The binder covers a patch of strands and loops on the PRC barrel domain of ribosome maturation factor RimM from Aliarcobacter butzleri. This surface mixes aromatic and aliphatic side chains with exposed backbone groups and an acidic side chain.

Target sequence: KNEFFWFDLISCEVFENNLKLGTVKEIHRYPLNDYLEIITDSELVKKALPKNFLIPHIFDKFILNIDIENKRIDVINSFDI

Starting design, an 88-residue minibinder: SSSDDDVIFIRFIARMYMTNLLLEMIKKGKDDEIVEILEELMMKDIFKDIEETIKKLEEVLEKLGDDEPEVKKMVKNLIDMLKKLQNN

Structure prediction before any mutation:
């Protein structure tokens, strides 16, 4: 059940307010929350941002929308951009 | 003003490094106590009470062993970024 869902998330592009933050590499399942591991977009890495980071998989708090068919995830409350 | 732009940029960097720190701790399979502190911080608006956030990160710094010099550096850099936000 959850395997089908988070398996579909791999390789989705992640945006906040139309700025590409990166691409989903993996989902980490932890007791309190699941987390999306993001490979940081190369343009952000050029600005000395870390090469990867996490977004908590929590709808309405950090995840605004997931569109599997277009491989796009929109996030909120992460970077305020 | 340019000081407002600096605040926005520092918040962006600090948030991303906070989540990167949690990722590094998860990947290392280390100290559940540290991970719990970082998870708690992730659930809050870390900029609403920056002093409390710094206090929690100082607790993380104390709990890290000498075997994690790169992680200690990450935590110190994050604390420094948050202190800059306090001065605004």
């Amino acid at each position: 059940k959850n395997e089908f869902f988070w398996f579909d998330l791999i390789s989705c592009e992640v945006f906040e307010n139309n700025l590409k933050l990166g691409t989903v590499k993996e989902i980490h399942r932890y007791p309190l929350n699941d987390y999306l591991e993001i490979i940081t977009d190369s343009e952000l890495v050029k600005k000395a941002l870390p090469k990867n980071f996490l977004i908590p998989h929590i709808f309405d708090k950090f995840i605004l929308n997931i569109d599997i068919e277009n491989k796009r995830i929109d996030v909120i409350n992460s970077f305020d951009i | 003003s340019s000081s407002d732009d600096d605040v926005i940029f520092i918040r962006f960097i600090a948030r991303m490094y906070m989540t990167n720190l949690l990722l590094e701790m998860i990947k290392k399979g280390k100290d559940d106590e540290i991970v719990e502190i970082l998870e708690e911080l992730m659930m809050k608006d870390i900029f609403k009470d920056i002093e409390e956030t710094i206090k929690k990160l100082e607790e993380v710094l104390e709990k890290l062993g000498d075997d994690e010099p790169e992680v200690k550096k990450m935590v110190k850099n994050l604390i420094d970024m948050l202190k800059k936000l306090q001065n605004n």

The binder's first helix runs from target loop residues Leu49 and Phe79, across strand residues Asn52, Phe53 and Leu54, to Glu37 and Tyr30. Its second helix meets the target from Tyr30 to Tyr35 and around Pro56. All structures and binding effects described here are computed predictions rather than measurements. Each mutant carries several binder replacements at once, so explanations for individual residues are inferences.

## Mutant 1

Ile13Leu + Lys27His is a poorer predicted binder than the starting design, which remains the running best. Leucine keeps the contact with target Leu49. Histidine gives up the lysine's salt bridge to target Glu37 and only grazes that residue and His28. The lost ion pair may be responsible, although binder Tyr17 also loses its hydrogen bond to the backbone of target Ala48.

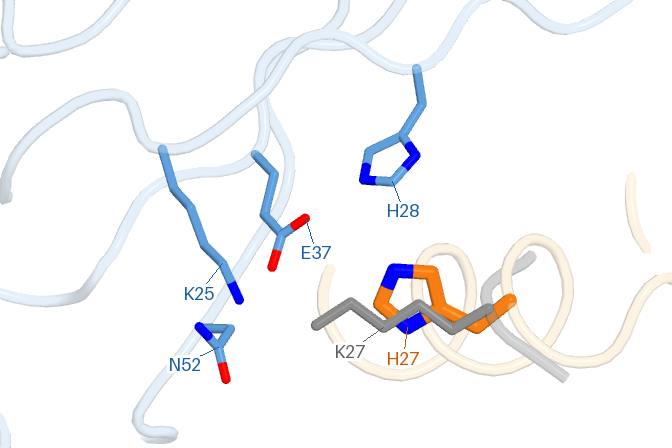
Lys27His is shown with the old side chain gray, the new one orange, and target Lys25, His28, Glu37 and Asn52 blue. Each close-up shows one of several predicted models, with close polar atoms joined by dashes; only those that persist from model to model count as bonds in the text.

## Mutant 2

Phe12Tyr + Arg15Lys + Leu22Ala gives a poorer predicted binder. Phenylalanine nestles among target Leu44, Leu49, Phe79 and Ile81, whereas tyrosine only skims Leu21 and Leu49. Alanine loses target Tyr35 and scarcely reaches Leu54. Lysine keeps target Phe79 and trades Phe62 for a hydrogen bond to the Asn77 backbone, apparently too little to offset the thinner hydrophobic packing.

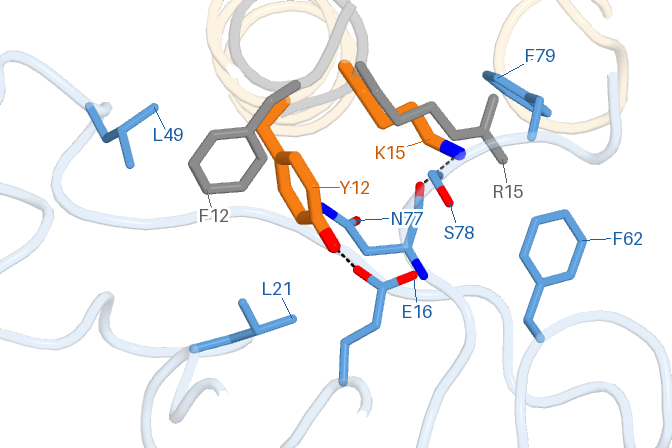
Phe12Tyr + Arg15Lys is shown with target Leu21, Leu49, Phe62, Asn77 and Phe79.

## Mutant 3

With Leu23Asp + Ile26Arg + Asp32Ser, the design is a poorer predicted binder. The new aspartate hydrogen-bonds to target Asn52 but puts a negative charge beside Glu37, a likely penalty where leucine was neutral. Arginine gains a hydrogen bond to target Tyr30 while losing Tyr35, and serine drops a marginal contact with Tyr30.

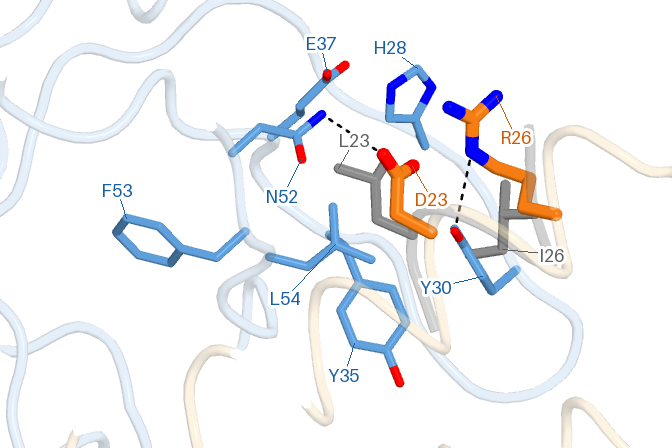
Leu23Asp + Ile26Arg appears with target His28, Tyr30, Glu37 and Asn52.

## Mutant 4

Phe12Val + Ile26Trp + Val35Trp is a poorer predicted binder. Valine touches only target Ser78 and is probably too short for the hydrophobic cluster that phenylalanine reaches. Both tryptophans rest against target Tyr30, but their bulk adds no partners, and binder position 26 loses target His28 and Tyr35. The salt bridge from binder Lys27 to target Glu37 also disappears.

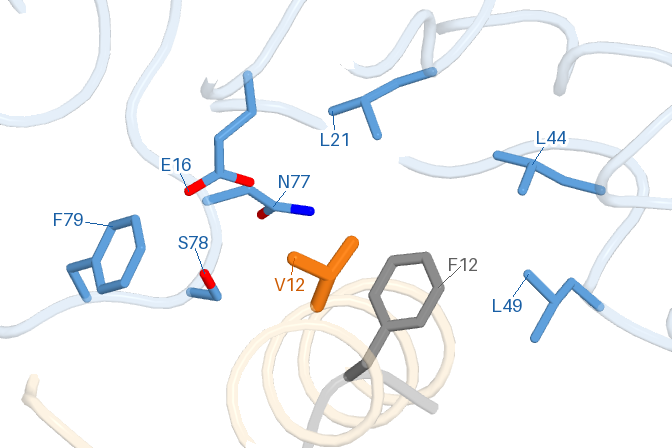
Phe12Val is drawn with target Leu44, Leu49, Ser78 and Phe79.

## Mutant 5

Asn20Tyr + Met43Leu makes a poorer predicted binder. Asparagine hydrogen-bonds to the backbone and side chain of target Asn52, while tyrosine simply lies against Pro50 and Asn52, which may leave polar groups unpaired. In the second helix, leucine keeps its backbone bond to target Lys61 and the Pro56 contact, exchanging Asn33 and Ile58 for Phe62.

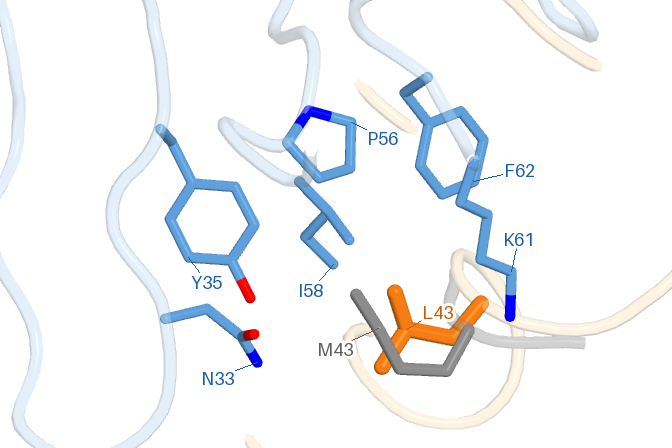
Met43Leu is shown with target Asn33, Pro56, Ile58, Lys61 and Phe62.

## Mutant 6

Leu23Met + Ile26Lys is a far better predicted binder and becomes the running best. Methionine keeps target Glu37, Asn52 and Leu54 and reaches Phe53 in place of His28, so its flexible, uncharged chain may fit the strand better. Lysine retains only target Tyr30. Binder Phe9, Leu22 and Asp32 gain contacts with target Leu49, Tyr30 and Pro31, respectively, suggesting that a wider resettling contributes.

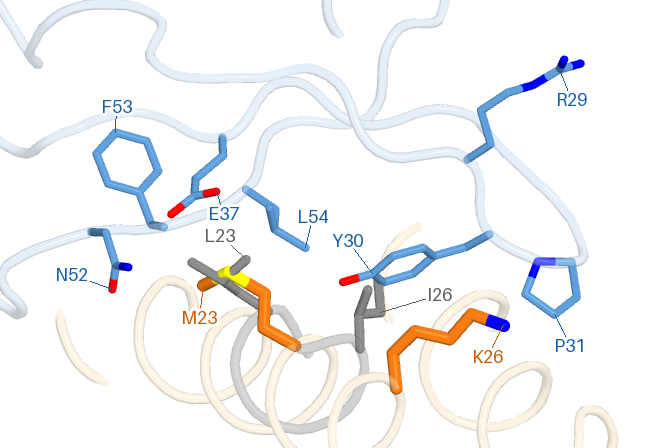
Leu23Met + Ile26Lys appears with target Tyr30, Glu37, Asn52, Phe53 and Leu54.

## Mutant 7

Phe9Val + Glu39Gln is a poorer predicted binder than the new running best. Valine hardly reaches target Lys47 and Leu49, which the phenylalanine ring covers. Glutamine preserves much of the glutamate's hydrogen bonding to target Leu32, Asn33 and Tyr35 but loses the bond to the Asn33 backbone. Either loss could matter.

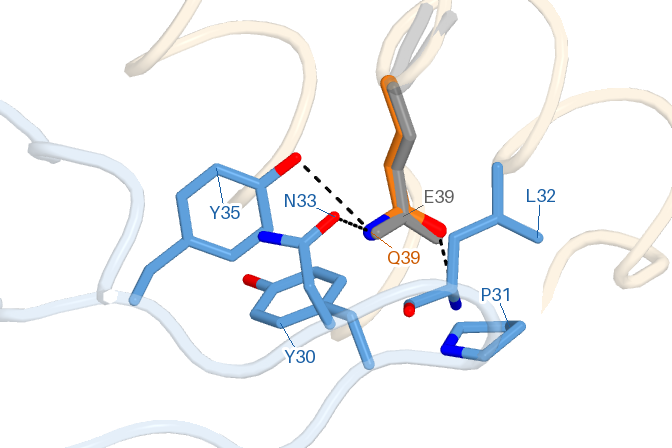
Glu39Gln is drawn with target Tyr30, Leu32, Asn33 and Tyr35.

## Mutant 8

Ile13Val + Thr19Tyr + Met23Tyr yields a far poorer predicted binder. Valine still meets target Leu49. Binder Tyr19 abandons the threonine's hydrogen bond to the target Leu54 backbone for one to the Ser78 backbone, and binder Tyr23 adds a bond to target Glu37. Despite these new bonds, the rings may be too bulky for the helix to sit well on the strand.

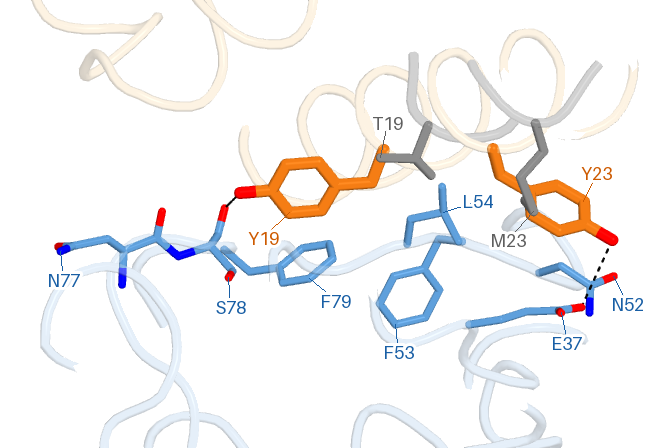
Met23Tyr + Thr19Tyr is shown with target Glu37, Phe53, Leu54, Ser78 and Phe79.

## Mutant 9

Asn20Ser + Glu36Val is a far poorer predicted binder. Serine finds no stable partner, so the asparagine's hydrogen bonds to target Asn52 vanish. Valine keeps target Leu32 but loses Pro31. Together with the earlier tyrosine at binder position 20, this suggests that asparagine has a useful combination of reach and polarity.

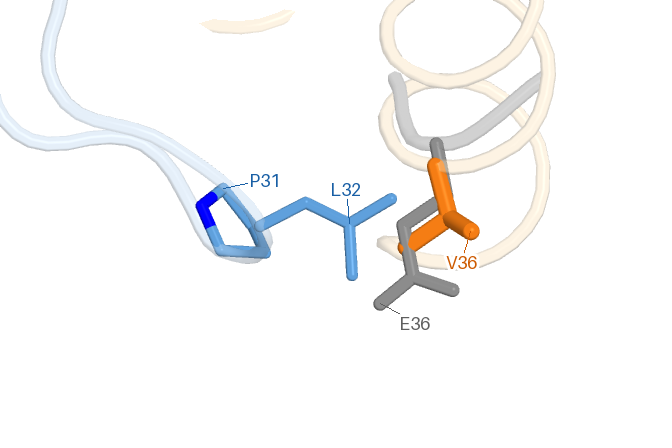
Glu36Val appears with target Pro31 and Leu32.

## Mutant 10

Arg11Lys + Glu39Met + Glu62Ser produces a far poorer predicted binder. Its placement on the target is too uncertain to describe new contacts. In the running best, binder Arg11 and Glu62 have no consistent target partners, so suspicion falls on methionine, which cannot reproduce the glutamate's hydrogen bonds to target Leu32, Asn33 and Tyr35.

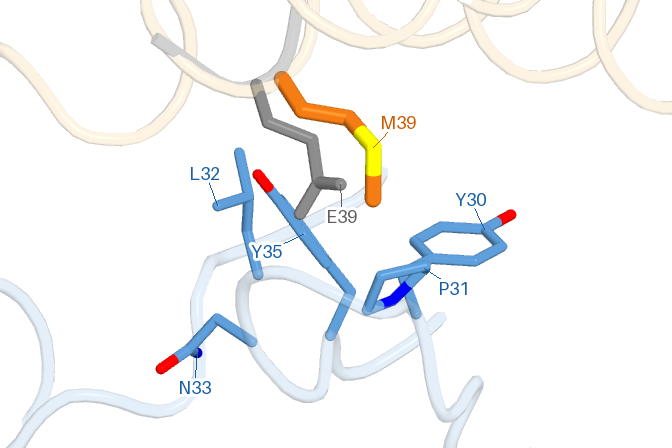
Glu39Met is drawn with target Tyr30, Leu32, Asn33 and Tyr35.

## Mutant 11

With Glu39Gln + Met43Glu + Leu61Tyr, the result is a far poorer predicted binder. Glutamine keeps bonds to the target backbone at Leu32 and Asn33, while the bonds to the Asn33 and Tyr35 side chains pass to binder Glu43. Burying a charge in place of methionine may be costly. Binder Tyr61, in the third helix, makes no lasting target contact, and the contacts alone do not explain so large a drop.

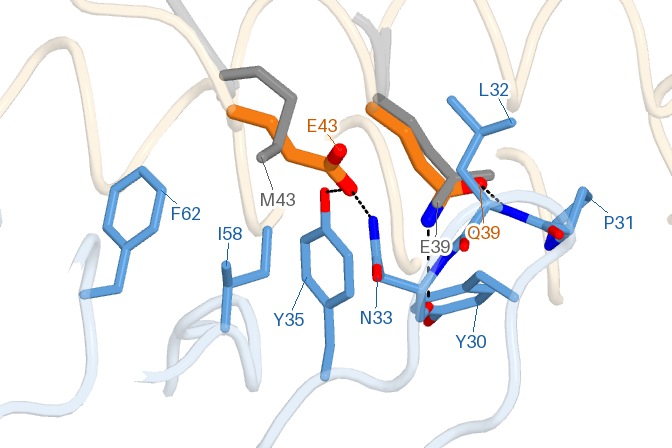
Met43Glu + Glu39Gln is shown with target Leu32, Asn33, Tyr35, Ile58 and Phe62.

## Mutant 12

Arg11Lys + Phe12Met + Arg15Trp is a better predicted binder, and all three replacements are carried forward. Lysine forms a salt bridge with target Asp80, where arginine has no regular partner. Methionine keeps target Leu49 and Phe79 but loses Leu21. Tryptophan exchanges hydrogen bonds to the target backbone at Asn77 and Ser78 for contact with Phe62 and Phe79. The ion pair, the aromatic packing or both could supply the gain.

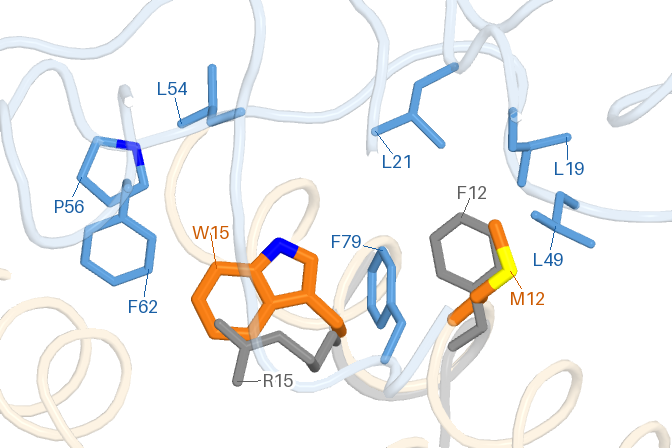
Phe12Met + Arg15Trp appears with target Leu21, Leu49, Phe62 and Phe79.

## Mutant 13

Leu22Asn + Glu40Asn gives a poorer predicted binder than this running best. Leucine spans target Tyr30, Tyr35 and Leu54, whereas the polar asparagine keeps only Tyr30. Binder position 40 also draws back from target Leu32. As with alanine at binder position 22, incomplete cover of a hydrophobic patch is a plausible cause.

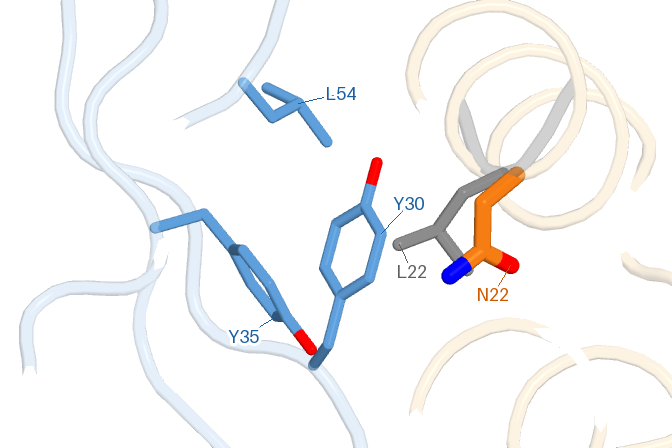
Leu22Asn is drawn with target Tyr30, Tyr35 and Leu54.

## Mutant 14

Met16Ser + Thr19Leu is a far poorer predicted binder, with no reliably modelled position on the target. In the running best, methionine covers target Leu49, Pro50 and Phe53, and threonine hydrogen-bonds to the Leu54 backbone. Serine offers little nonpolar surface and leucine has no hydroxyl, so the pair probably weakens neighbouring anchors together.

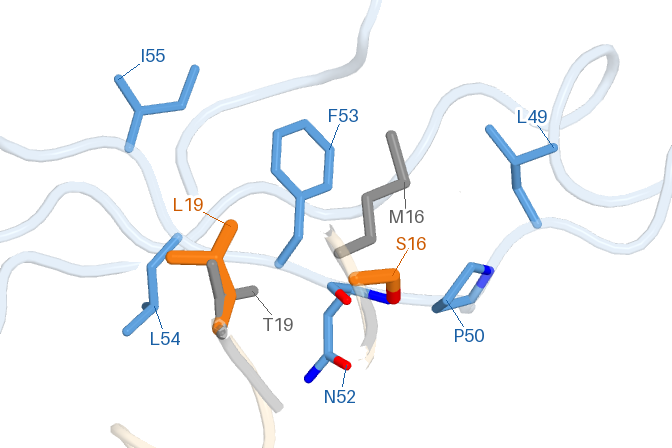
Thr19Leu + Met16Ser is laid onto the earlier design's pose, with target Leu49, Pro50, Phe53 and Leu54.

## Mutant 15

Met23Phe + Glu39Val makes a far poorer predicted binder. No dependable bound arrangement emerges, leaving only the old contacts as a guide. Valine cannot supply the glutamate's hydrogen bonds to target Leu32, Asn33 and Tyr35, and a rigid ring may fit poorly where methionine lies across target Glu37, Phe53 and Leu54.

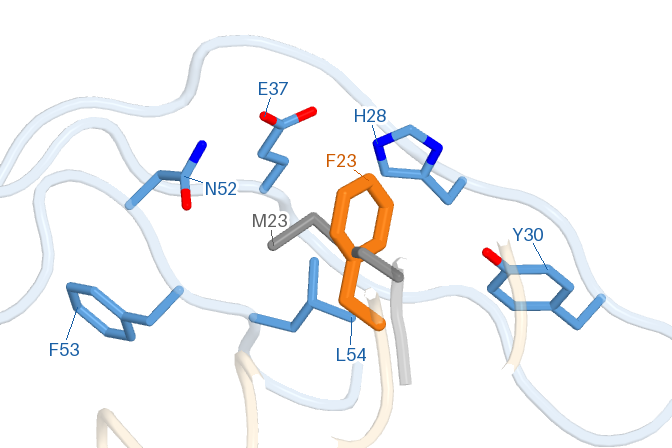
Met23Phe is shown with target Glu37, Asn52, Phe53 and Leu54.

## Mutant 16

Trp15Lys + Thr19Ser is a better predicted binder and takes over as the running best. Lysine gives up target Phe62 but stays against Phe79 and hydrogen-bonds to the Ser78 backbone. Serine preserves the threonine's contacts with target Phe53 and Leu54, including the backbone bond. Binder Met16 now reaches target Phe79 and binder Met42 reaches target Leu54, perhaps because less bulk lets the helices settle.

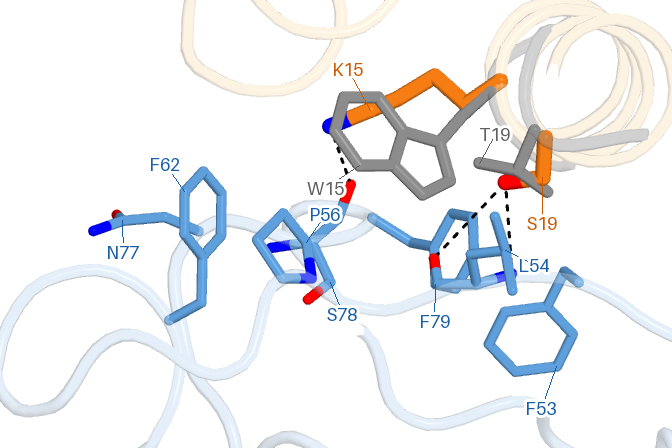
Trp15Lys + Thr19Ser appears with target Phe53, Leu54, Phe62, Ser78 and Phe79.

## Mutant 17

Asp32Gly + Glu39Gln yields a poorer predicted binder. Glycine loses the contact with target Pro31. Glutamine still hydrogen-bonds to target Tyr35 but no longer to the backbone of Leu32 and Asn33. A carboxylate, which accepts hydrogen bonds at both oxygens, probably suits this loop better than an amide does.

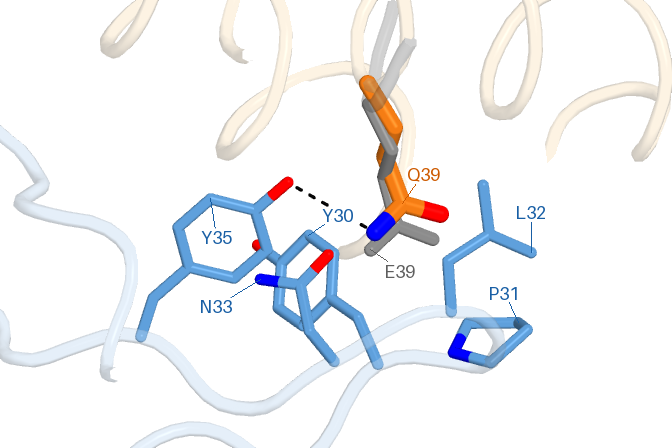
Glu39Gln is drawn with target Pro31, Leu32, Asn33 and Tyr35.

## Mutant 18

Met23Asp + Glu40Met is a far poorer predicted binder. Aspartate hydrogen-bonds to target Tyr30 but forfeits Phe53 and Leu54 and again brings a like charge near Glu37. Binder position 40 only brushes target Leu32 with either side chain, making the aspartate the likelier cause.

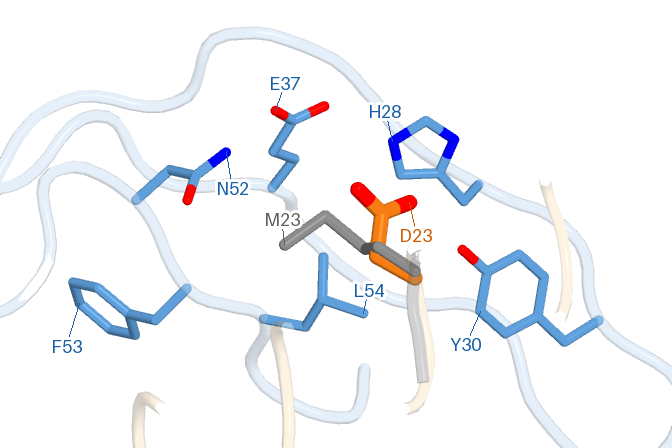
Met23Asp is shown with target Tyr30, Glu37, Phe53 and Leu54.

## Mutant 19

With Lys15Trp + Met16Ser + Lys73Glu, the design is a poorer predicted binder. Tryptophan leaves target Ser78, contacts Phe53, Pro56, Phe62 and Phe79, and bonds to the Leu54 backbone. Serine keeps target Pro50 and bonds to the Asn52 backbone, but losing the methionine's cover of Leu49, Phe53 and Phe79 may outweigh these gains. Binder position 73, in the fourth helix, has no stable target contact either way.

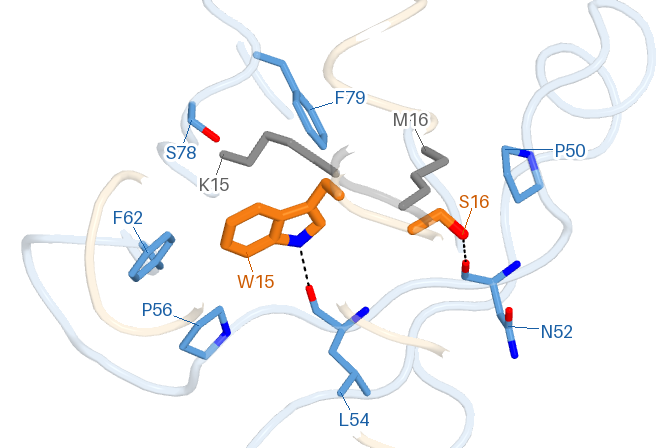
Lys15Trp + Met16Ser appears with target Pro50, Asn52, Leu54, Phe62 and Phe79.

## The resulting design and its interface

The best design overall is mutant 16, a far better predicted binder than the start, with a confidently modelled interface. It differs from the start by Arg11Lys + Phe12Met + Arg15Lys + Thr19Ser + Leu23Met + Ile26Lys.

Final sequence: SSSDDDVIFIKMIAKMYMSNLLMEMKKKGKDDEIVEILEELMMKDIFKDIEETIKKLEEVLEKLGDDEPEVKKMVKNLIDMLKKLQNN

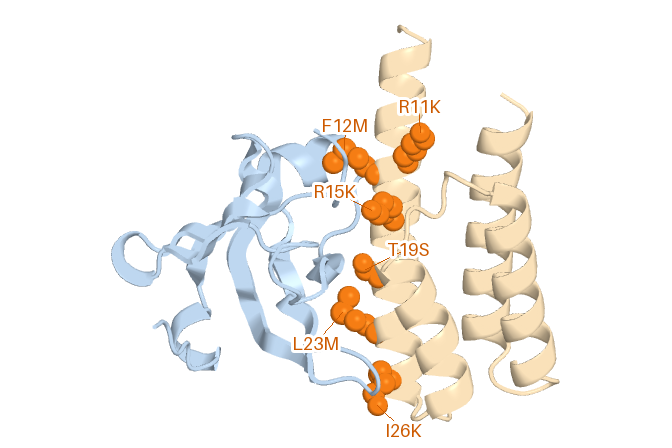
The whole final complex shows the target in pale blue and the binder in pale orange, with side chains that differ from the start as orange spheres.

Along the binder's first helix, the predictions favor substantial nonpolar side chains: Phe9, Met12 and Met16 around target Leu49 and its neighbours, Leu22 across target Tyr30, Tyr35 and Leu54, and flexible Met23 over target Glu37, Phe53 and Leu54. Between these they favor compact polar residues that bond to the target strand's backbone, with serine or threonine at binder position 19 for target Leu54 and asparagine at 20 for target Asn52. Binder position 15 seems to depend on its neighbours, since lysine and tryptophan each reach target Phe79 and each occur in both better and poorer predicted binders.

On the second helix, the predictions favor binder Glu39 for hydrogen bonds to target Leu32, Asn33 and Tyr35, and every mutant replacing it is a poorer predicted binder. Binder Met42 and Met43 extend the nonpolar cover to target Pro56 and Ile58.

Although no replacement is tested alone, the predictions argue against aspartate beside target Glu37, aromatic rings at binder position 23, bulky residues at 19, small side chains at 9, 12, 16 or 22, and giving up the hydrogen bonds of binder Asn20 or Glu39.